# Substitutions in an antibody Fv against a HicB-like antitoxin

The target was the HicB-like antitoxin of toxin-antitoxin system domain-containing protein, from Clostridia.

Target sequence: MNKELNYYLNLTYSFNVRPDLDDGGYIVEFPDIRYCVGTGDTPEEAIGDAMIAKEEWIKAAYENQITIPEPGGSEDYNGRITLRIPKSLHRKIIETAKKEGVSANQFLNYLISTGIGKKDV

Starting Fv, numbered sequentially along each chain: VH: QVQLVQSGAEVKKPGASVKVSCKASGYNFTSYWMNWVRQAPRQGLEWMGMIYLSSRFKRYAQKFKDRVTMTRDTSTSTVYMELSSLRSEDTAVYYCARTNLSTLYWGMAYWGQGTLVTVSS VL: DIVMTQTPLSLSVTPGQPASISCRSSESLVNSDGYNYLYWYLHKPGQPPQLLIYLASNRFSGVPDRFSGSGSGTDFTLKISRVEAEDVGVYYCMQTLTYRYTFGGGTKVEIK

Predicted structure:
């Protein structure tokens, strides 16, 4: 980790608020910090609980020299996604893209766009 | 380096309650998930629930939801599991197990030594 | 809850021979990050369970390379390339995709 603790504590992480259908109340989660979660009887309480948890998570990760994921802001969608896929699918994508005369990235964009479009028809 | 030390064996009568402790050392107590898992004689492993140490979030297995309470004491780095309305089928070894902080990928990597709870009349 | 089904229930293996254990989940264990949240544990009598494989295919620290995990989605396999006496115990698969973890029923491995 090549930045100071205060840098990470000052980052803005998006969060989601949802009803807890199992136990009642609300759950707050951070998309960029998996398993960092808060809860409360109201959305405000759940958000407060989650913000305390996030601060503690960042401090603990920093103290233990664990990589702290940085947020992807909604205004800062950079068009990058990291995928993990089976080796056989990876090979098929590379081979098919080569056969079609396009980059693997272009081919994947085509497949993703087609897949998303199917739900609207 | 990471150590989870549980309280000693207990003998209880049906209808009583038991409270098992799990003391953590060798790491920052907060920002981890602590799980409880049991094994009755001639039975498989059974997940009972977990508590997130950085927030108020808890989740119990449906089987135990009405009889289990998990709590923490940050000042002593100790997590407690209390099981009420004991029955003979609750005779088991009870384990605490820590979920990995960092990438969340290791699952329950660190386990306590186990606590035998015997429920007999 | 996600139901985890293991086969076989028990396995008797000649020392030095391979063993294979299957685990099937009632739902896909793939998260939006692309990982399969499937774990393998070994439970020996008198010891706590020990983690062998995390995220379907990764060996935990100190686990011998004769152990390997594979599979994705709903079907997973643990293989032991050459079973040794110290490998005797009950093997469990387990999922952490949801906030309610579930174990498979276990597979007992014995030396014959």
């Amino acid at each position: 980790m090549n930045k100071e603790l205060n840098y990470y504590l000052n980052l803005t992480y998006s969060f989601n608020v949802r009803p807890d259908l199992d136990d009642g109340g609300y759950i707050v989660e951070f998309p960029d910090i998996r398993y960092c979660v808060g809860t409360g009887d109201t959305p405000e309480e759940a958000i407060g609980d989650a913000m305390i948890a996030k601060e503690e998570w960042i401090k603990a990760a920093y103290e233990n020299q664990i990589t702290i994921p940085e947020p992807g802001g909604s205004e800062d969608y950079n068009g990058r996604i990291t995928l993990r896929i089976p080796k056989s699918l990876h090979r098929k994508i590379i081979e098919t893209a080569k056969k079609e005369g396009v980059s693997a990235n272009q081919f994947l964009n085509y497949l993703i766009s087609t897949g998303i479009g199917k739900k609207d028809v | 380096q990471v150590q989870l030390v549980q309280s000693g064996a207990e003998v209880k009568k049906p209808g009583a309650s038991v409270k098992v402790s799990c003391k953590a050392s060798g790491y920052n107590f907060t920002s981890y998930w602590m799980n409880w898992v049991r094994q009755a004689p001639r039975q498989g492993l059974e997940w009972m629930g977990m508590i997130y140490l950085s927030s108020r979030f808890k989740r119990y297995a449906q089987k135990f939801k009405d009889r289990v309470t998990m709590t923490r004491d940050t000042s002593t780095s100790t997590v407690y599991m209390e099981l009420s309305s004991l029955r003979s089928e609750d005779t088991a070894v009870y384990y605490c197990a820590r979920t990995n902080l960092s990438t969340l990928y290791w699952g329950m990597a660190y386990w306590g030594q186990g606590t035998l709870v015997t429920v007999s009349s | 809850d996600i139901v985890m089904t293991q086969t076989p229930l028990s396995l008797s293996v000649t020392p030095g021979q391979p063993a294979s254990i299957s685990c099937r989940s009632s739902e896909s264990l793939v998260n939006s990050d692309g990982y399969n949240y499937l774990y393998w544990y070994l439970h020996k009598p008198g010891q706590p369970p020990q983690l062998l494989i995390y995220l379907a295919s990764n060996r935990f620290s100190g686990v011998p390379d004769r152990f390997s995990g594979s599979g994705s989605g709903t079907d997973f396999t643990l293989k032991i390339s050459r079973v040794e006496a110290e490998d005797v115990g009950v093997y469990y698969c387990m999922q952490t995709l949801t906030y309610r973890y579930t174990f498979g029923g276990g597979t007992k491995v014995e030396i014959k």

All structures and binding effects described here came from computation, not measurement.

## VH T to R at position 30

With T to R at VH position 30, the target was predicted to be held more tightly. In CDR-H1, threonine had only grazed target A60, whereas the longer, positive arginine formed a salt bridge with target E56. That pairing probably helped, as may new contacts from VH Y105 to target R34 and Y35. This variant became the running best.

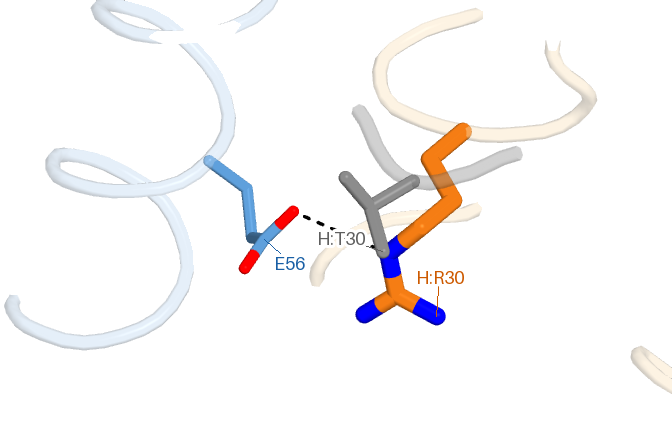
VH T to R at position 30 beside target E56, with the old side chain gray, the new one orange and the target blue. Each close-up shows one of several predicted models, with close polar atoms joined by dashes; the text goes by what most predictions agree on, which may be fewer bonds.

## VH N to T at position 28, VL Y to L at position 101

A variant combining N to T at VH position 28 and Y to L at VL position 101 performed like the running best in the predictions. The CDR-H1 substitution gave up a hydrogen bond to target E63, and the CDR-L3 one a faint contact with target Y35. Neither seemed essential, and the running best stood.

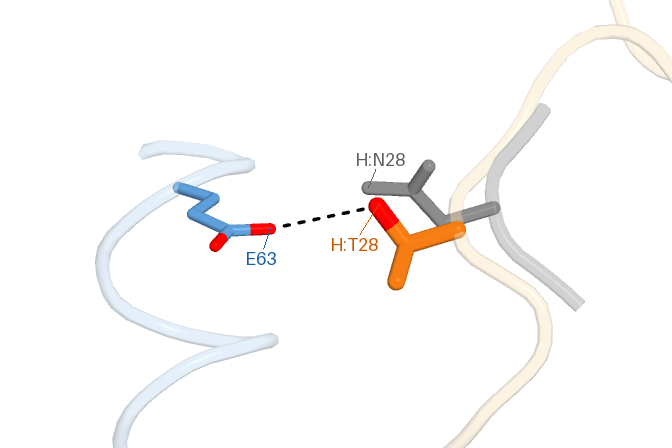
VH N to T at position 28, with target E63.

## VH S to R at position 102, VL Y to W at position 37

For predicted binding, S to R at VH position 102 plus Y to W at VL position 37 was detrimental. The serine had brushed target I66, but arginine found no stable partner. Tryptophan still lay against target R34 but lacked tyrosine's hydrogen bond to it. Either substitution could have been responsible, and both were dropped.

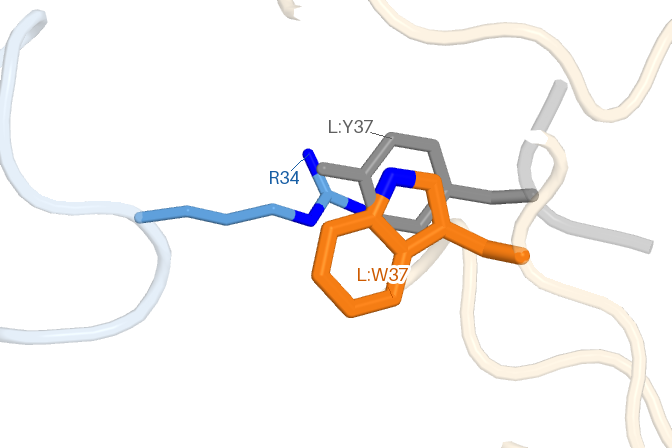
VL Y to W at position 37, with target R34.

## VL Y to F at position 99

Following Y to F at VL position 99, modelled binding was far weaker. This removed only a hydroxyl from CDR-L3, and with it a hydrogen bond to target E29. The ring still met target E29, along with Y35 and V37, but the Fv shifted and VH W33 lost its bond to the target Y35 backbone. The hydroxyl probably helped position the whole interface, and tyrosine stayed.

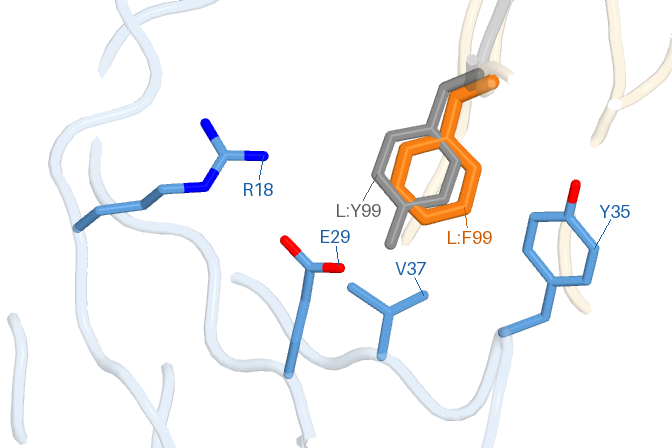
VL Y to F at position 99, with target R18, E29, Y35 and V37.

## VH Y to L at position 52

Per the model, Y to L at VH position 52 probably lowered affinity. The CDR-H2 tyrosine had covered target C36 and V37, while leucine reached only V37. The smaller side chain apparently filled this patch less well and was not kept.

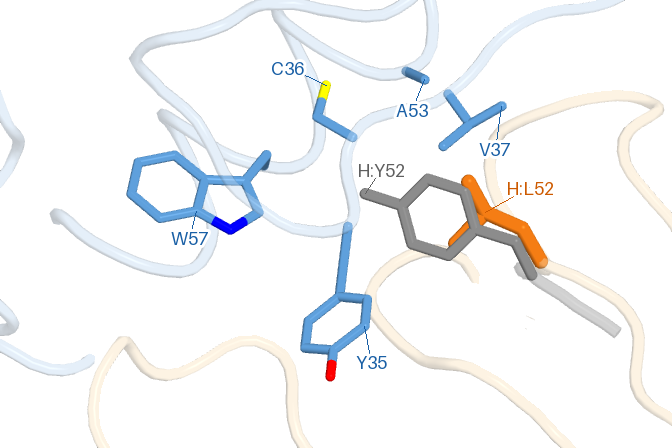
VH Y to L at position 52, with target Y35, C36, V37, A53 and W57.

## VH Y to W at position 52, VH L to Q at position 101

My read on Y to W at VH position 52 with L to Q at VH position 101 was a large loss in predicted affinity. Tryptophan traded tyrosine's contacts for target A53 and a hydrogen bond to the target V37 backbone. In CDR-H3, leucine had nestled among target W57, A60 and I66, but glutamine retained only W57. The Fv also moved. Extra bulk, a polar group on a hydrophobic patch, or both could explain the result, and the pair was discarded.

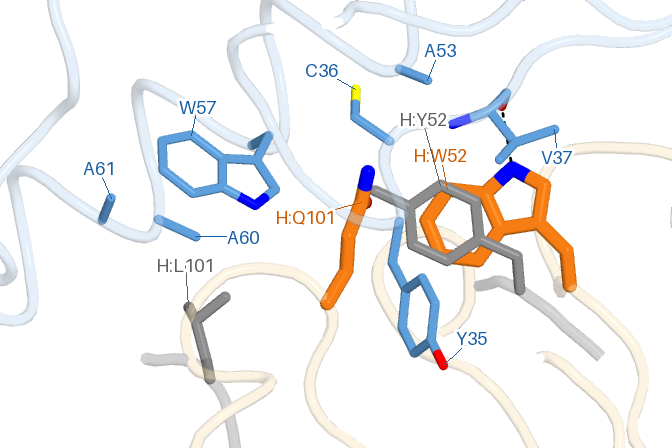
VH Y to W at position 52 and L to Q at position 101, with target residues including V37, A53, W57 and A60.

## VH S to A at position 54, VH W to F at position 106

With S to A at VH position 54 and W to F at VH position 106, a tighter hold on the target was expected. Alanine kept serine's contact with target A53, plausibly a better match for that nonpolar neighbour. Phenylalanine settled against target Y35, where tryptophan had made no lasting contact. Elsewhere, VH Y32 gained a hydrogen bond to target N64, although some polar links disappeared, including the VH R30 salt bridge. Neither substitution was tested alone, and both entered the running best.

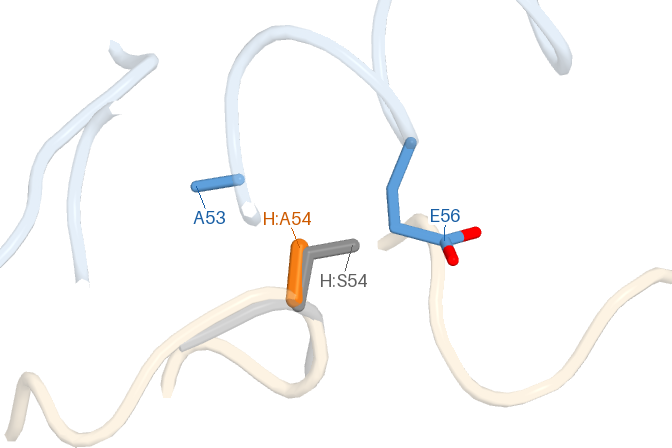
VH S to A at position 54, with target A53 and E56.

## VH F to G at position 57, VH T to M at position 103

The variant with F to G at VH position 57 and T to M at VH position 103 was predicted to fall far short of the running best. Phenylalanine had rested on target strand residues I27, V37 and T39, while threonine had only skimmed target R34, W57 and P69. Losing the ring was the likelier cause, but no reliable complex emerged to check this against. Both were dropped.

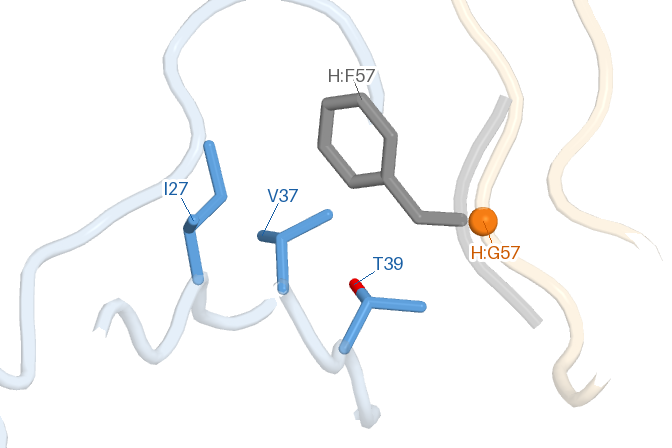
VH F to G at position 57, laid onto the earlier design's pose, with target I27, V37 and T39.

## VH S to Y at position 31, VH S to D at position 102

For computed binding, S to Y at VH position 31 with S to D at VH position 102 was neutral. Where serine had made only glancing contact, tyrosine spread across target E56, K59, A60 and E63, hydrogen bonding to the last. Aspartate kept the contact with target I66 and added N64. The extra contacts brought no evident benefit, and the running best was unchanged.

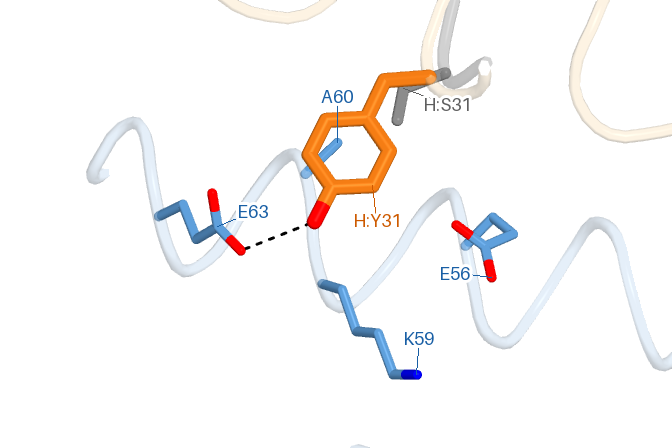
VH S to Y at position 31, with target E56, K59, A60 and E63.

## VH L to Y at position 101

After L to Y at VH position 101, the Fv was predicted to bind more weakly. Tyrosine touched target N64 and I66 but gave up leucine's contacts with target W57 and A60. The larger, flatter side chain probably fitted this hydrophobic patch poorly, and leucine stayed.

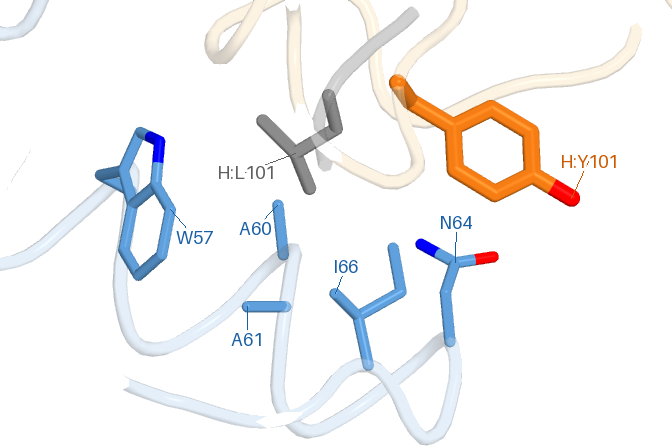
VH L to Y at position 101, with target W57, A60, A61, N64 and I66.

## VH N to M at position 28, VH S to F at position 102

According to the model, N to M at VH position 28 with S to F at VH position 102 probably reduced affinity. Methionine replaced a marginal contact with target E56 by leaning on target A60, and phenylalanine reached target N64 as well as I66. VH Y32 lost its hydrogen bond to N64, perhaps through crowding, though the contacts gave no firm explanation. The pair was set aside.

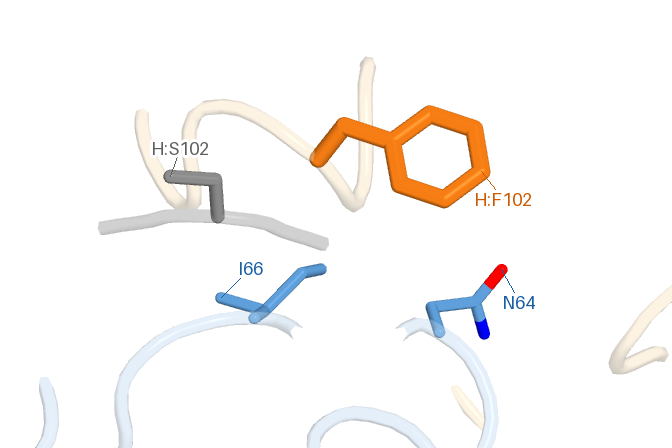
VH S to F at position 102, with target N64 and I66.

## VH W to Y at position 33, VL T to S at position 96

I read the prediction for W to Y at VH position 33 with T to S at VL position 96 as a probable gain in affinity. Both smaller residues preserved their hydrogen bonds: VH Y33 to the target Y35 backbone, and VL S96 to target R34 and Y35. The Fv resettled, with VH Y33 no longer reaching target V37, while VL Y99 gained contact there and VL R100 lay against target D22. Trimming bulk may have allowed a closer fit. The pair joined the running best.

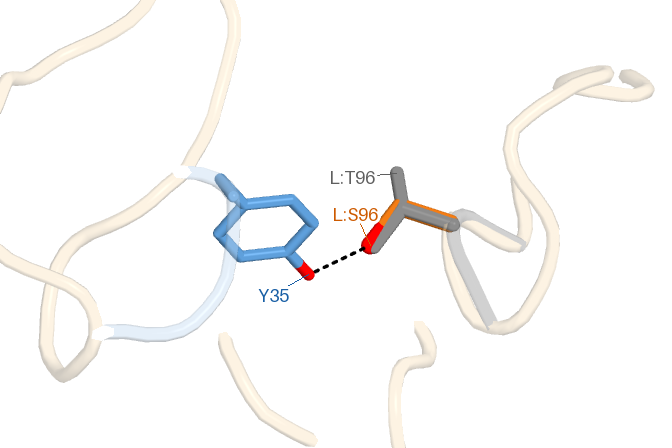
VL T to S at position 96, with target Y35 and the old binder laid onto the new pose.

## VH T to L at position 99, VL Y to F at position 99

With T to L at VH position 99 and Y to F at VL position 99, the modelled hold on the target was far weaker. Leucine reached target Y35, which threonine had not, but phenylalanine again lost the hydrogen bond to target E29. Given its earlier result alone, the VL substitution was the likely cause. Neither was retained.

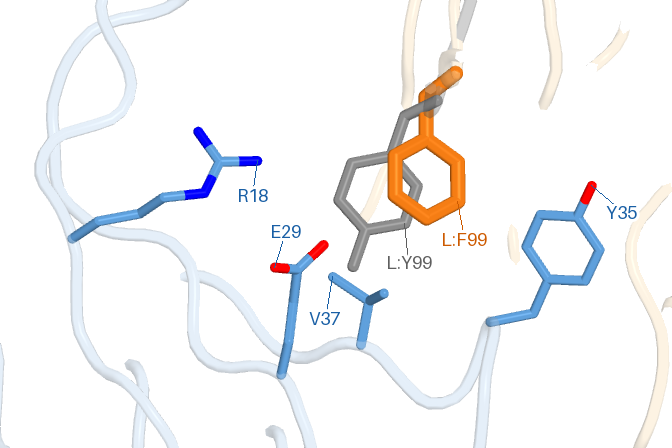
VL Y to F at position 99, with target R18, E29, Y35 and V37.

## VL Y to D at position 37, VL F to Y at position 60

Assessed together, Y to D at VL position 37 and F to Y at VL position 60 roughly matched the running best in predicted binding. Aspartate exchanged ring contacts with target R34 and Y35 for a salt bridge to R34, while VL S96 lost its hydrogen bonds. These effects may have cancelled. In CDR-L2, neither residue at position 60 engaged the target. The running best stood.

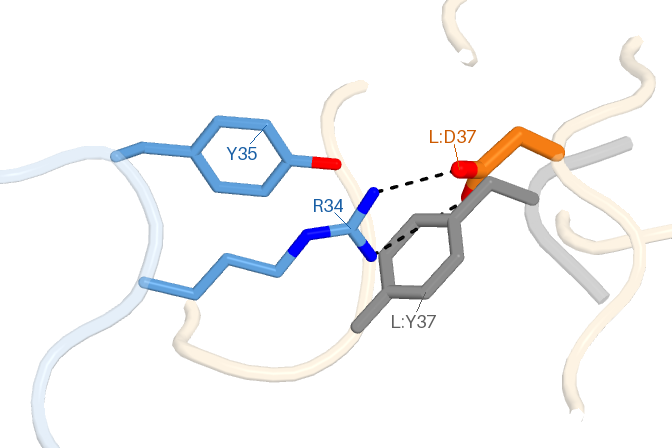
VL Y to D at position 37, with target R34 and Y35.

## VH S to G at position 31

Following S to G at VH position 31, computed binding was weaker. Both residues only grazed target E56 and A60, so local contacts did not explain it. Glycine may have loosened CDR-H1, since the Fv shifted and VL S96 lost a hydrogen bond to target Y35. Serine stayed.

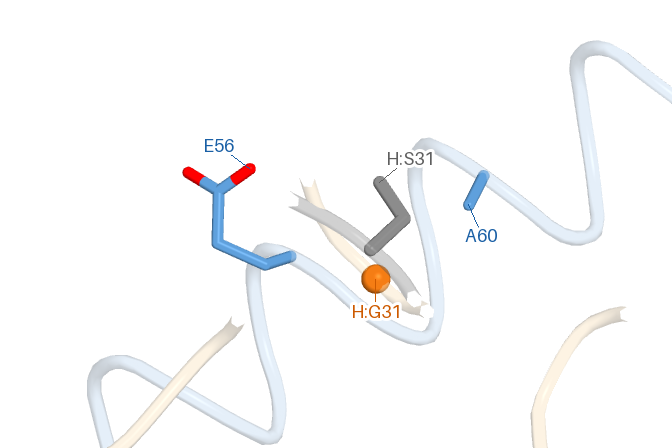
VH S to G at position 31, with target E56 and A60.

## VH S to D at position 55, VH F to L at position 106

Per the model, S to D at VH position 55 with F to L at VH position 106 probably cut affinity sharply. Serine had hydrogen bonded to the target V37 backbone, and phenylalanine had sat against target Y35. Aspartate may have been unwelcome near acidic target D49, and leucine offered no aromatic ring. The variant could not be placed reliably, leaving both explanations tentative, and it was discarded.

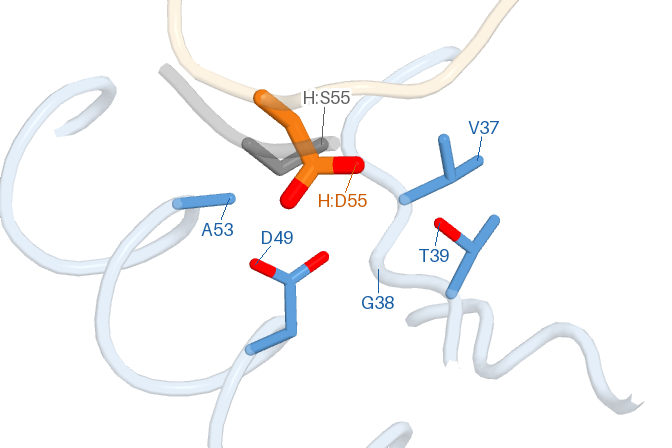
VH S to D at position 55, with target V37, G38, T39, D49 and A53.

## The final design and what the predictions favored

The overall best design was: VH: QVQLVQSGAEVKKPGASVKVSCKASGYNFRSYYMNWVRQAPRQGLEWMGMIYLASRFKRYAQKFKDRVTMTRDTSTSTVYMELSSLRSEDTAVYYCARTNLSTLYFGMAYWGQGTLVTVSS VL: DIVMTQTPLSLSVTPGQPASISCRSSESLVNSDGYNYLYWYLHKPGQPPQLLIYLASNRFSGVPDRFSGSGSGTDFTLKISRVEAEDVGVYYCMQSLTYRYTFGGGTKVEIK

In VH it carried T to R at position 30, W to Y at position 33, S to A at position 54 and W to F at position 106, and in VL, T to S at position 96. It was predicted to bind far better than the start, with a confidently modelled interface.

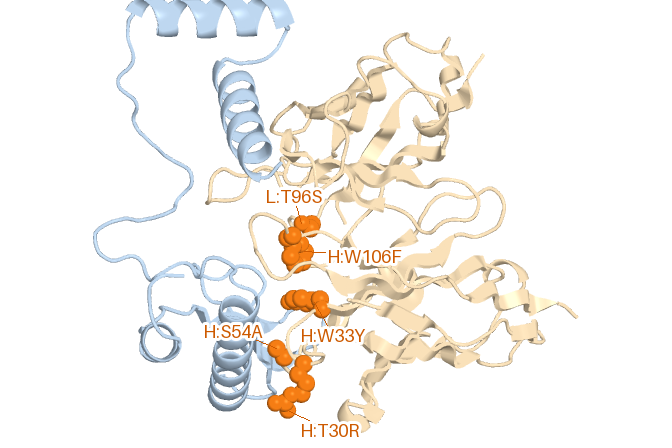
The final complex, with the target pale blue, the binder pale orange and side chains that differ from the start as orange spheres.

The predictions favored moderately sized aromatics around target Y35 to T39, namely VH Y33, Y52, F57 and F106, alongside small residues at VH 54 and VL 96. The clearest preferences, each tested alone, were tyrosine at VL 99 for its bond to target E29, tyrosine at VH 52, and leucine at VH 101 for the hydrophobic patch of target W57, A60 and I66.

Acidic target residues were met by positive side chains. VH R30 paired with target E56 in the final model, while VH R59, VH K65 and VL R100, none of them varied, engaged the cluster of target D20, D22 and D23.

The predictions argued against removing the VL Y99 hydroxyl, shrinking VH Y52, placing polar or bulkier residues at VH 101, or putting glycine at VH 31. Less directly, from paired substitutions, they favored keeping the ring of VH F57 and the small hydrogen-bonding VH S55. Adding bulk at VH 28, 31 or 102 brought no predicted gain in the combinations tried, even when it added contacts.